Side-chain choices in a minibinder for 8-oxo-dGTP diphosphatase

The target was 8-oxo-dGTP diphosphatase, an enzyme that hydrolyzes an oxidized nucleotide and so keeps it out of DNA. The site spanned several strands, their neighboring loops and part of a helix, mixing aromatic side chains with charges of both signs.

Target sequence: MSKNLNIKQVTAAIAIQNGKVLITRRATNEKLAGLWEFPGGKLEANETLFECIEREIKEELGVLCLAKEIFTEAIYEYEFGAIKLIAIFIEFESTEFKLTVHDQAEWCFISELGQYELAPADIPIAKELIKCHQ

The starting binder, 80 residues long, had this sequence: SLEGLSPEERRAALEEIAQRYIDEAMALGRELAARGRLTDELNEAIFEVRVDLDFDARIDMDGLVERVRALIARLRERLQ

The predicted pose of the binder on its target:
Amino acid sequence: MSKNLNIKQVTAAIAIQNGKVLITRRATNEKLAGLWEFPGGKLEANETLFECIEREIKEELGVLCLAKEIFTEAIYEYEFGAIKLIAIFIEFESTEFKLTVHDQAEWCFISELGQYELAPADIPIAKELIKCHQ
Amino acid sequence: SLEGLSPEERRAALEEIAQRYIDEAMALGRELAARGRLTDELNEAIFEVRVDLDFDARIDMDGLVERVRALIARLRERLQ
């Protein structure tokens, strides 16, 4: 098997307000099958990680935010490659979201993240967040 | 059918179609890999469409579906 795997960098936003973290659900044609995630996206050429997450939040949620600090990262292996998911603390300028690719946005108590069906790549981030906020 | 769907419903339907095509591309990729015939280029192409579906919120879904259909054709030709 070829071992020329490419690791793609992907950013994810961690926004915490009053002990709750923002999670979003991707829109599907089967609403019960939608998975929850921390919003974000693929790092593009010629941008920093902070620029990436700020751009992605504007694109996906229609609001401005300020990236503050990298929280953690995790490698998630796919069959034909891997991603490095980089979780970044952000602060919103406004929470009047205009969702473009998600059908739900919820503020979830960090201790209750385990009650949501998270996208597999986001699970390690959620576990670390829970661990750090016990 | 995509007829009569809202923009959000249309996007969700196209995501489902793209996912089914990506599953097929991955199955063909596995078969090529088992035969030692999966090139690095084809491996990367399979991974790119998977990552684009999962992590590119602004991707043109009609374009993605077309890209995966073309990829499937390339994978099938390689299997001949």

All structures and binding effects here were computed, so each is a prediction rather than a measurement. Every candidate was made from, and compared with, the best binder so far, called the template.

The first candidate carried E8→S in the binder's first helix, where the glutamate had no stable contact with the target. For this variant, predicted affinity held steady. Serine made no lasting contact either, which probably explained the indifference, and the template was unchanged.

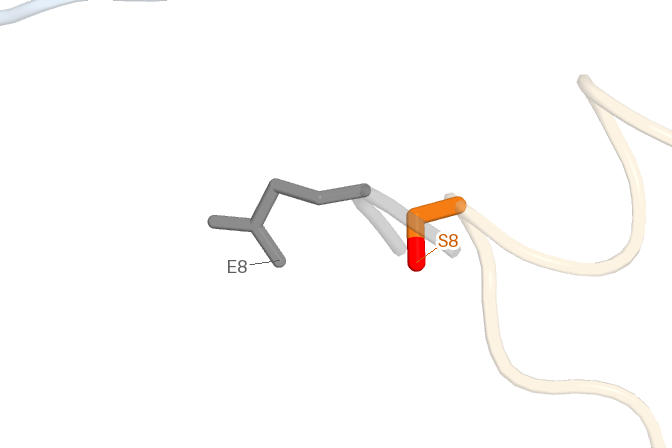
E8→S is shown with the old side chain gray and the new one orange; target residues, blue in close-ups, are too distant to appear here. Throughout, dashed lines are the polar contacts of just the one model drawn; the text follows the consensus of the predictions, so the two can differ.

A57→K changed a binder loop residue that had rested against target E60 and V101. With it, the binder was predicted to grip the target better. Lysine kept those neighbors, formed salt bridges with target E37 and E60, hydrogen-bonded to the G40 backbone and lay against R26 despite their like charges. Binder D54 also gained a backbone hydrogen bond to target R26. The longer side chain probably filled space that alanine left open, though this comparison could not separate reach from charge. This candidate became the template.

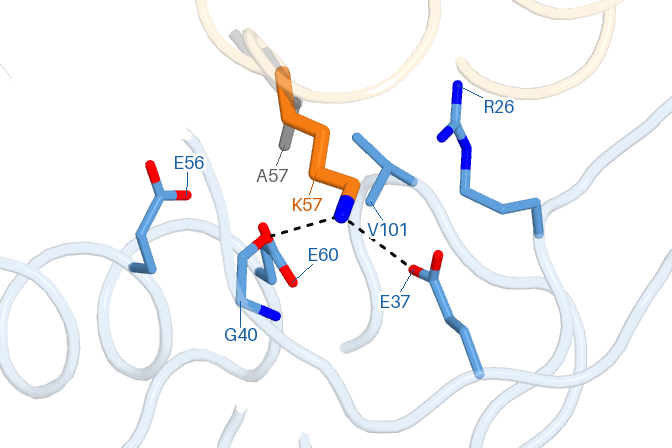
A57→K is shown among target R26, E37, G40, E56, E60 and V101.

E15→V replaced a first-helix glutamate that formed a salt bridge with target R26. In the predictions, this substitution outperformed the template. Valine leaned on target K31, binder R11 gained contacts with target N29 and E30, and binder Q19 hydrogen-bonded to target K31, although hydrogen bonds to target N6 and K42 disappeared. A shorter side chain may have let the helix settle against the target's N29–K31 loop. The mutation was kept.

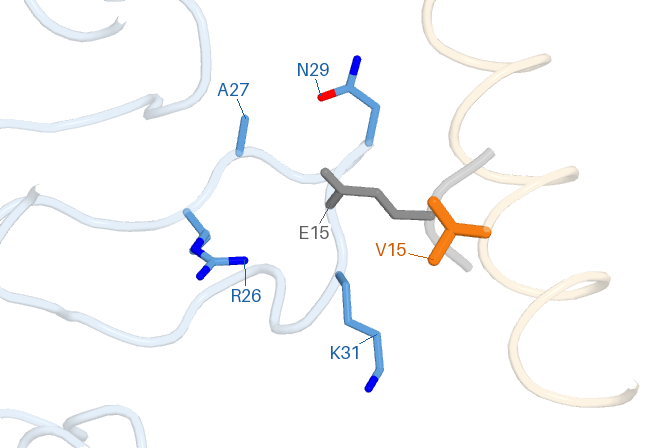
E15→V is shown with target R26, A27, N29 and K31.

M26→E, farther along the first helix, replaced a methionine lying against target F80. With it in place, the modelled binder engaged the target better than the template did. Glutamate still touched target F80 but sat near the like charge of E79, and binder R11 and R30 each lost some packing. These contacts did not explain the gain. The mutation joined the template.

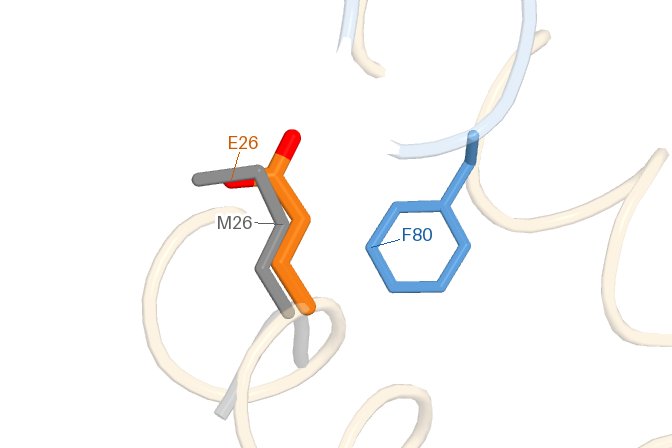
M26→E is shown beside target F80.

E48→D shortened a second-helix residue that, in this template, only grazed target K8. The prediction made it neutral for binding. Aspartate formed a salt bridge with that lysine, suggesting that either acid suited this positively charged patch. The template kept glutamate.

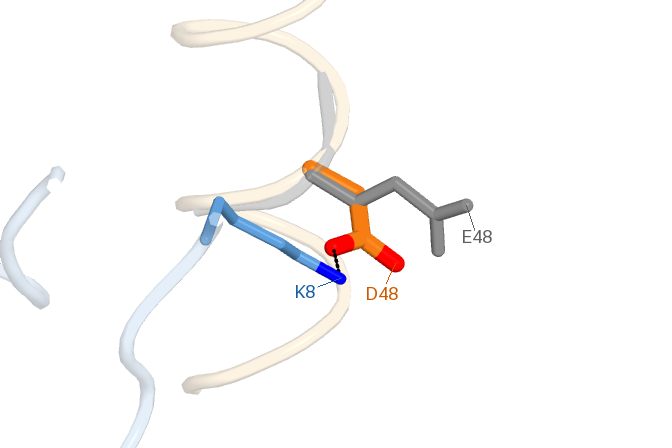
E48→D is shown beside target K8.

T39→I altered a binder loop residue with no persistent target contact. Predicted affinity afterward stood far below that of the template. Isoleucine made no lasting contact either, yet binder E26 and R30 lost their contacts with target F80 and E79, while binder V51 and D54 gained packing against target Y78. The threonine may have supported a loop shape that positioned the helices, and it was retained.

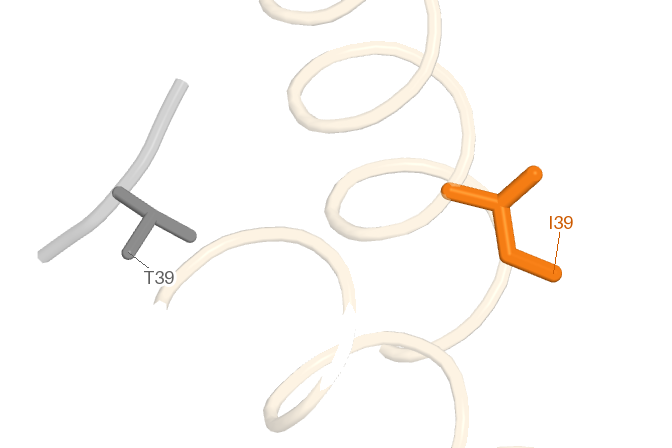
T39→I is shown with the old binder laid onto the new pose and no target residue near enough to draw.

E8→Q/V51→M/K57→R changed a glutamate that now brushed target N29, a second-helix valine touching target K8 and K42, and the loop lysine bridging target E37 and E60. For this variant, computed affinity declined. Glutamine made no stable contact, and methionine lay against target Y78 and I83 instead. Arginine kept the bridge to target E37 but lost the links to E60 and G40. Its broader tip may have fitted poorly, but no single mutation could be blamed, and none was kept.

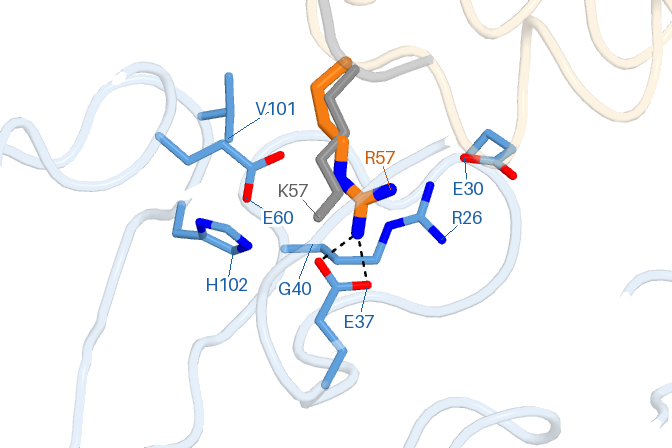
K57→R is shown with target residues including R26, E37, G40, E60 and V101.

E26→L replaced the binder glutamate that touched target F80 near E79. With leucine, the binder was expected to grip the target worse. The contact with target F80 survived, the nearby like charge was gone, and binder R11 and R30 regained packing, so the contacts gave no clear reason. Glutamate, now preferred over two hydrophobic residues, stayed.

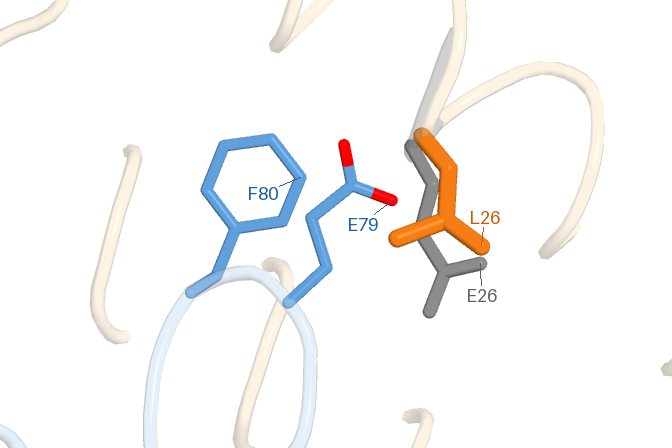
E26→L is shown with target E79 and F80.

V15→D/L38→V/N43→Y changed the valine on target K31 and two residues on target F80: a loop leucine and a second-helix asparagine that also hydrogen-bonded to its backbone. The set matched the template in predicted binding. Aspartate bonded to the backbone of target N29, the new valine lost touch with target F80, and tyrosine lay against that ring while bonding to the backbone of target E79. Gains and losses may have cancelled, and the template stood.

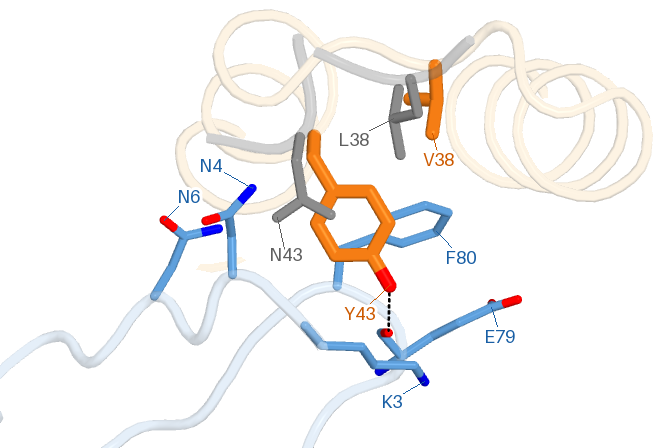
N43→Y and L38→V are shown with target K3, N4, N6, E79 and F80.

K57→L replaced the lysine that bridged target E37 and E60 and bonded to the G40 backbone. With leucine in place, the target was predicted to be engaged about as well as by the template. Those polar links vanished, but packing against target R26 and V101 remained, and binder R58 gained contact with target E59. Filling this space may therefore have mattered more than charge, since salt bridges must repay the cost of shedding water. Lysine was retained.

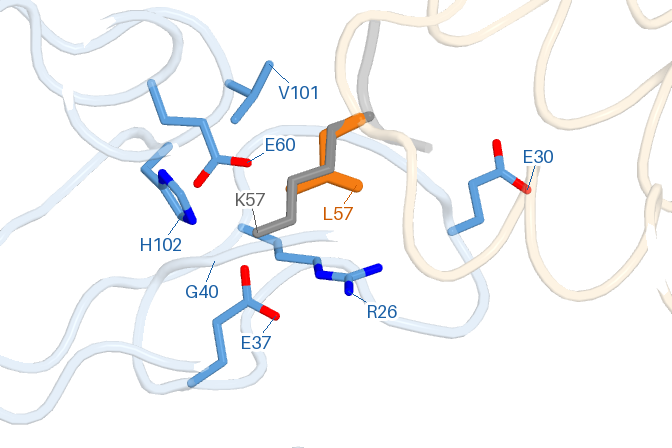
K57→L is shown with target residues including R26, E37, E60 and V101.

E8→S/A12→G/F55→I changed two first-helix residues, one brushing target N29 and one resting on it, and a second-helix phenylalanine touching target V10, Y78 and I83. I'd call this combination a predicted winner for binding. Serine hydrogen-bonded to target N29, glycine hardly reached it, and isoleucine kept only the contact with target V10. Binder R11 and D54 gained packing on target N29 and Y78, respectively. Smaller side chains may have allowed a closer fit, though none could take individual credit, and E8→S alone had been neutral in the starting binder. All three entered the template.

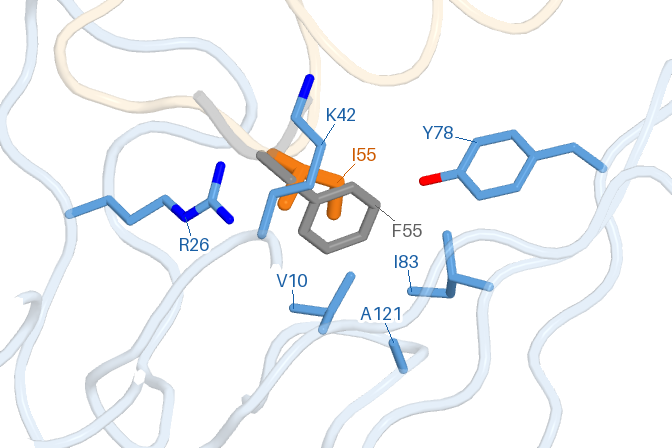
F55→I is shown with target V10, R26, K42, Y78, I83 and A121.

N43→I/F47→L/I55→F changed three second-helix residues: the asparagine bonded to the backbone of target F80, a phenylalanine nestled among target N6, K8, Y78 and F80–A82, and the isoleucine on target V10. Modelled affinity stood below that of the template. Binder I43 lost the hydrogen bond and L47 no longer reached target A82, although binder F55 regained target Y78 and I83. A poorer fit around the target's F80 loop was a plausible cause, but the effects were not separated. The set was dropped.

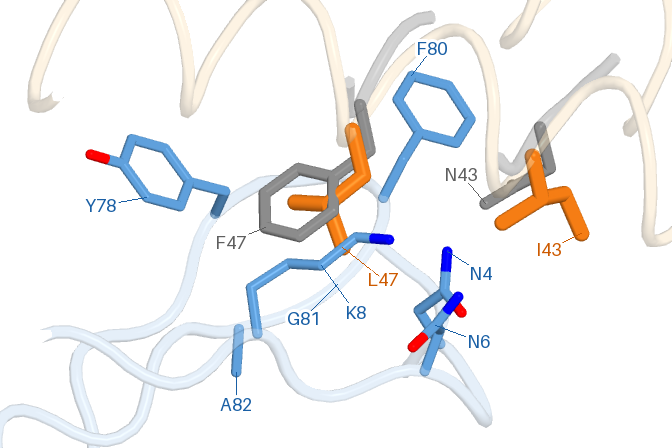
F47→L and N43→I are shown with target residues including N6, K8, Y78, F80 and A82.

R58→K exchanged a binder loop arginine that lay against target E59 and V101. For this variant, expected affinity held steady. Lysine formed salt bridges with target E56 and E59 but approached the positive charge of target R55. The new attractions may have been offset by repulsion and lost packing, and arginine stayed.

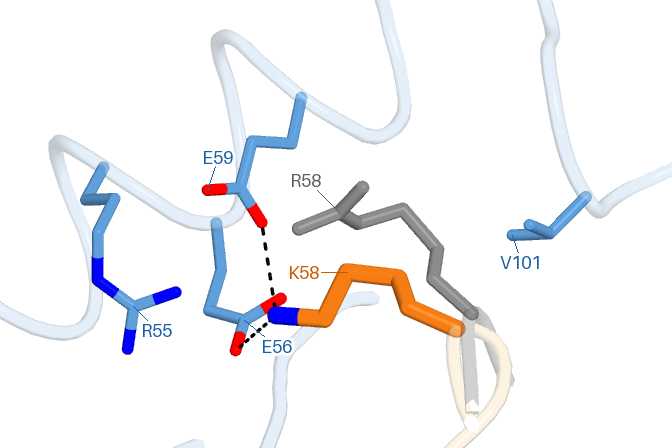
R58→K is shown with target R55, E56, E59 and V101.

D52→W replaced a second-helix aspartate paired with target K42. With this mutation, the modelled binder gripped the target worse. Tryptophan found no stable partner, and binder E48 also lost its bridge to target K42. Losing both charge pairs probably outweighed the links that binder E44 gained to target N6 and K8. The mutation was discarded.

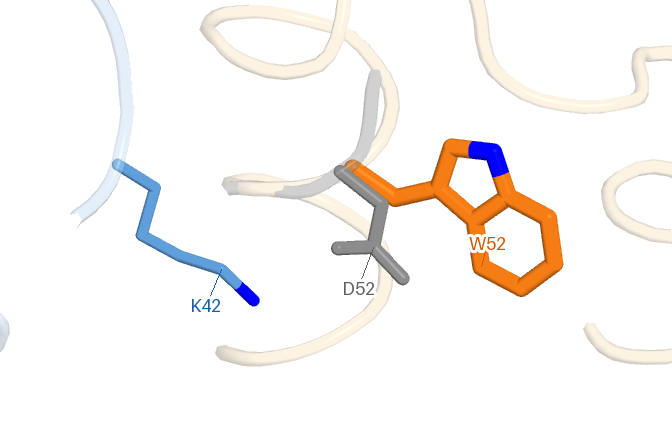
D52→W is shown beside target K42.

E44→Q removed the charge from a second-helix residue that only skimmed target N6 and K8. Its predicted binding matched the template's. Glutamine rested on target N6, while target K42 traded its salt bridge with binder E48 for one with binder D56. The charge at binder position 44 seemed dispensable, and the template was unchanged.

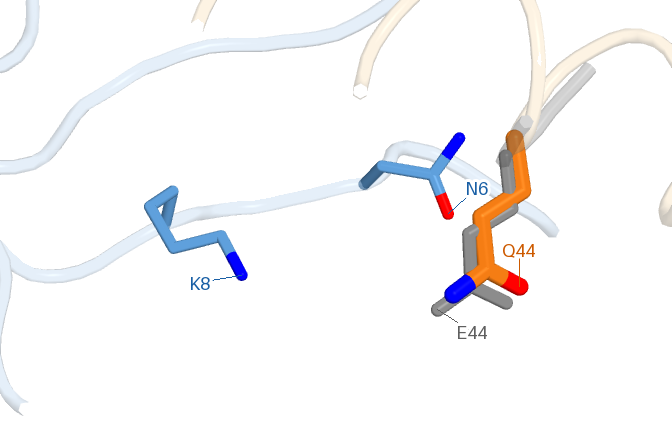
E44→Q is shown with target N6 and K8.

E26→F/N43→R/K57→P changed two binder residues touching target F80 and the lysine bridging target E37 and E60. With these in place, predicted engagement was far worse than the template's. Phenylalanine lay against target E79 and F80, arginine touched that same F80 without the backbone hydrogen bond, and proline reached only target E30 and V101. Lost polar links and proline's restricted backbone could both have contributed. None of the mutations was kept.

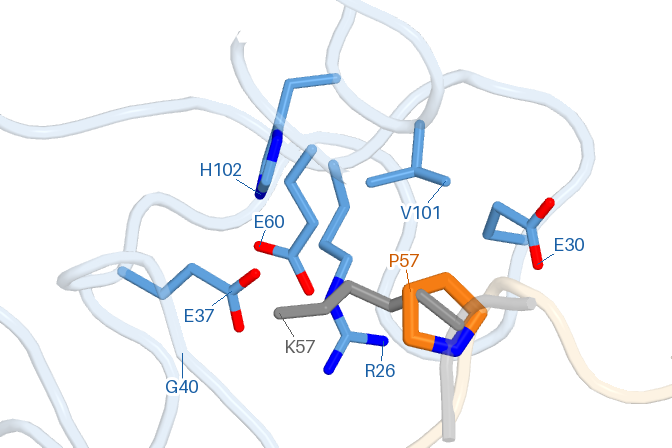
K57→P is shown with target residues including R26, E30, E37, E60 and V101.

D52→Y again replaced the aspartate paired with target K42. I'd call it a predicted loser for binding. Tyrosine, like tryptophan, made no lasting contact, and binder R11 lost its packing on target E30. The two results suggested that this position favored a small acid over an aromatic ring, and aspartate remained.

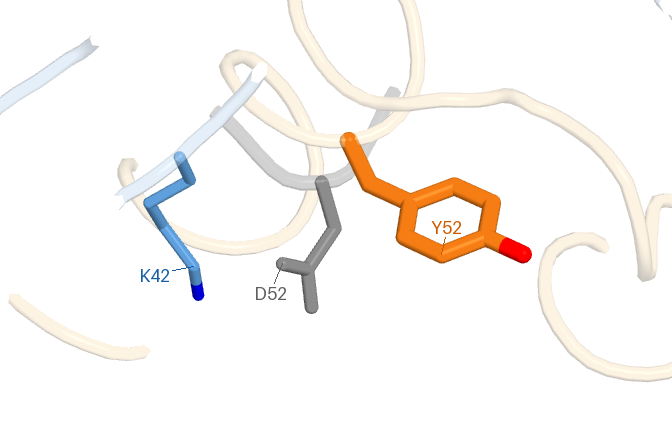
D52→Y is shown beside target K42.

E48→W replaced a glutamate that, in the current template, bridged both target K8 and K42. Computed affinity stood far below that of the template. The binder could not be placed reliably on the target, so no new contacts could be read. Since aspartate had been tolerated earlier, lost charge, added bulk or both were likely responsible. Glutamate stayed.

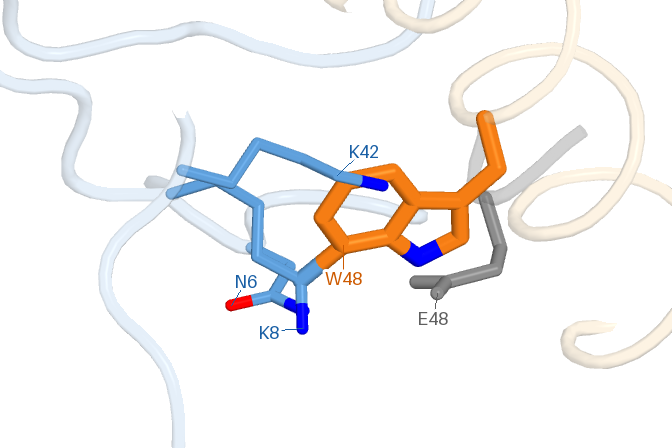
E48→W is shown with target N6, K8 and K42.

R11→K/E26→R/K57→F changed the first-helix arginine on target N29 and E30, the glutamate on target F80, and the lysine bridging target E37 and E60. For this variant, predicted affinity declined sharply. Binder K11 had no stable contact, the new arginine bridged to target E79, and phenylalanine lay against target R26, E37, V101 and H102. Binder Q19 and N43 lost their hydrogen bonds to the target. Losses spread across the interface probably outweighed the new contacts, with no one mutation isolated as the cause, and the set was dropped.

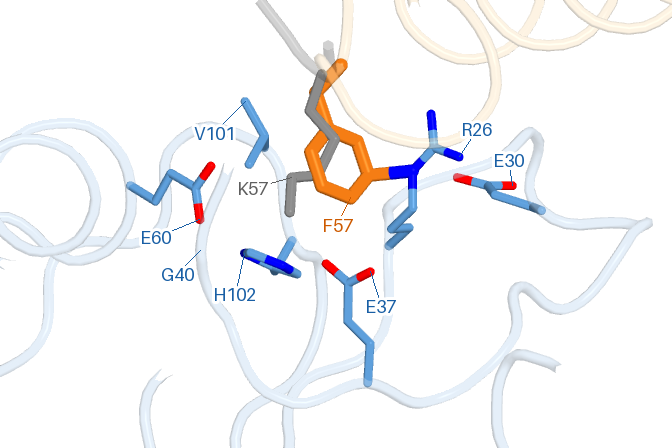
K57→F is shown with target residues including R26, E37, E60, V101 and H102.

The best design overall was the template carrying E8→S/A12→G/E15→V/M26→E/F55→I/A57→K. It ranked far above the starting binder in predicted binding, and its interface was modelled with confidence.

Final sequence: SLEGLSPSERRGALVEIAQRYIDEAEALGRELAARGRLTDELNEAIFEVRVDLDIDKRIDMDGLVERVRALIARLRERLQ

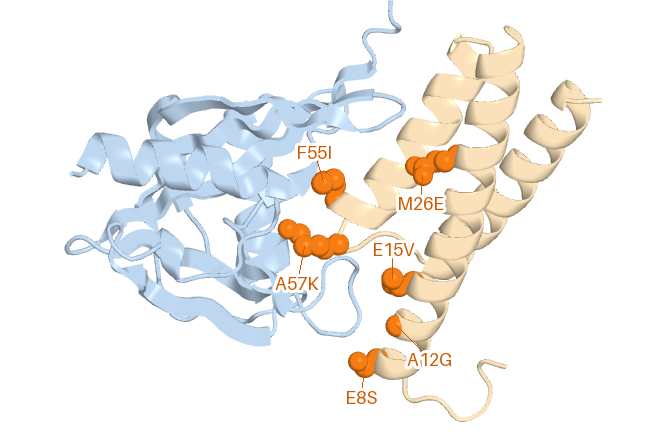
The final complex is shown with the target pale blue, the binder pale orange and the side chains that differ from the start as orange spheres.

The predictions favored a binder whose second helix combined aromatic packing with acidic side chains. Binder F47 sat among target N6, K8, Y78 and F80–A82, while binder N43 bonded to the backbone of target F80 and binder D54 linked target R26, K31 and Y78. Acids at binder positions 48 and 52 complemented target K8 and K42. At binder position 57, lysine did better than alanine, and leucine matched lysine, pointing to a flexible side chain long enough to pack against target R26 and V101.

Along the first helix, the predictions favored valine over glutamate at binder position 15, with binder R11 and Q19 holding the target's N29–K31 loop. They also favored glutamate at binder position 26 despite the neighboring target acid, and smaller residues at binder positions 8, 12 and 55 as a group. The changes to avoid were bulky aromatics at binder positions 48 and 52, methionine or leucine at 26, and isoleucine in place of binder T39, a residue that mattered without any lasting contact of its own.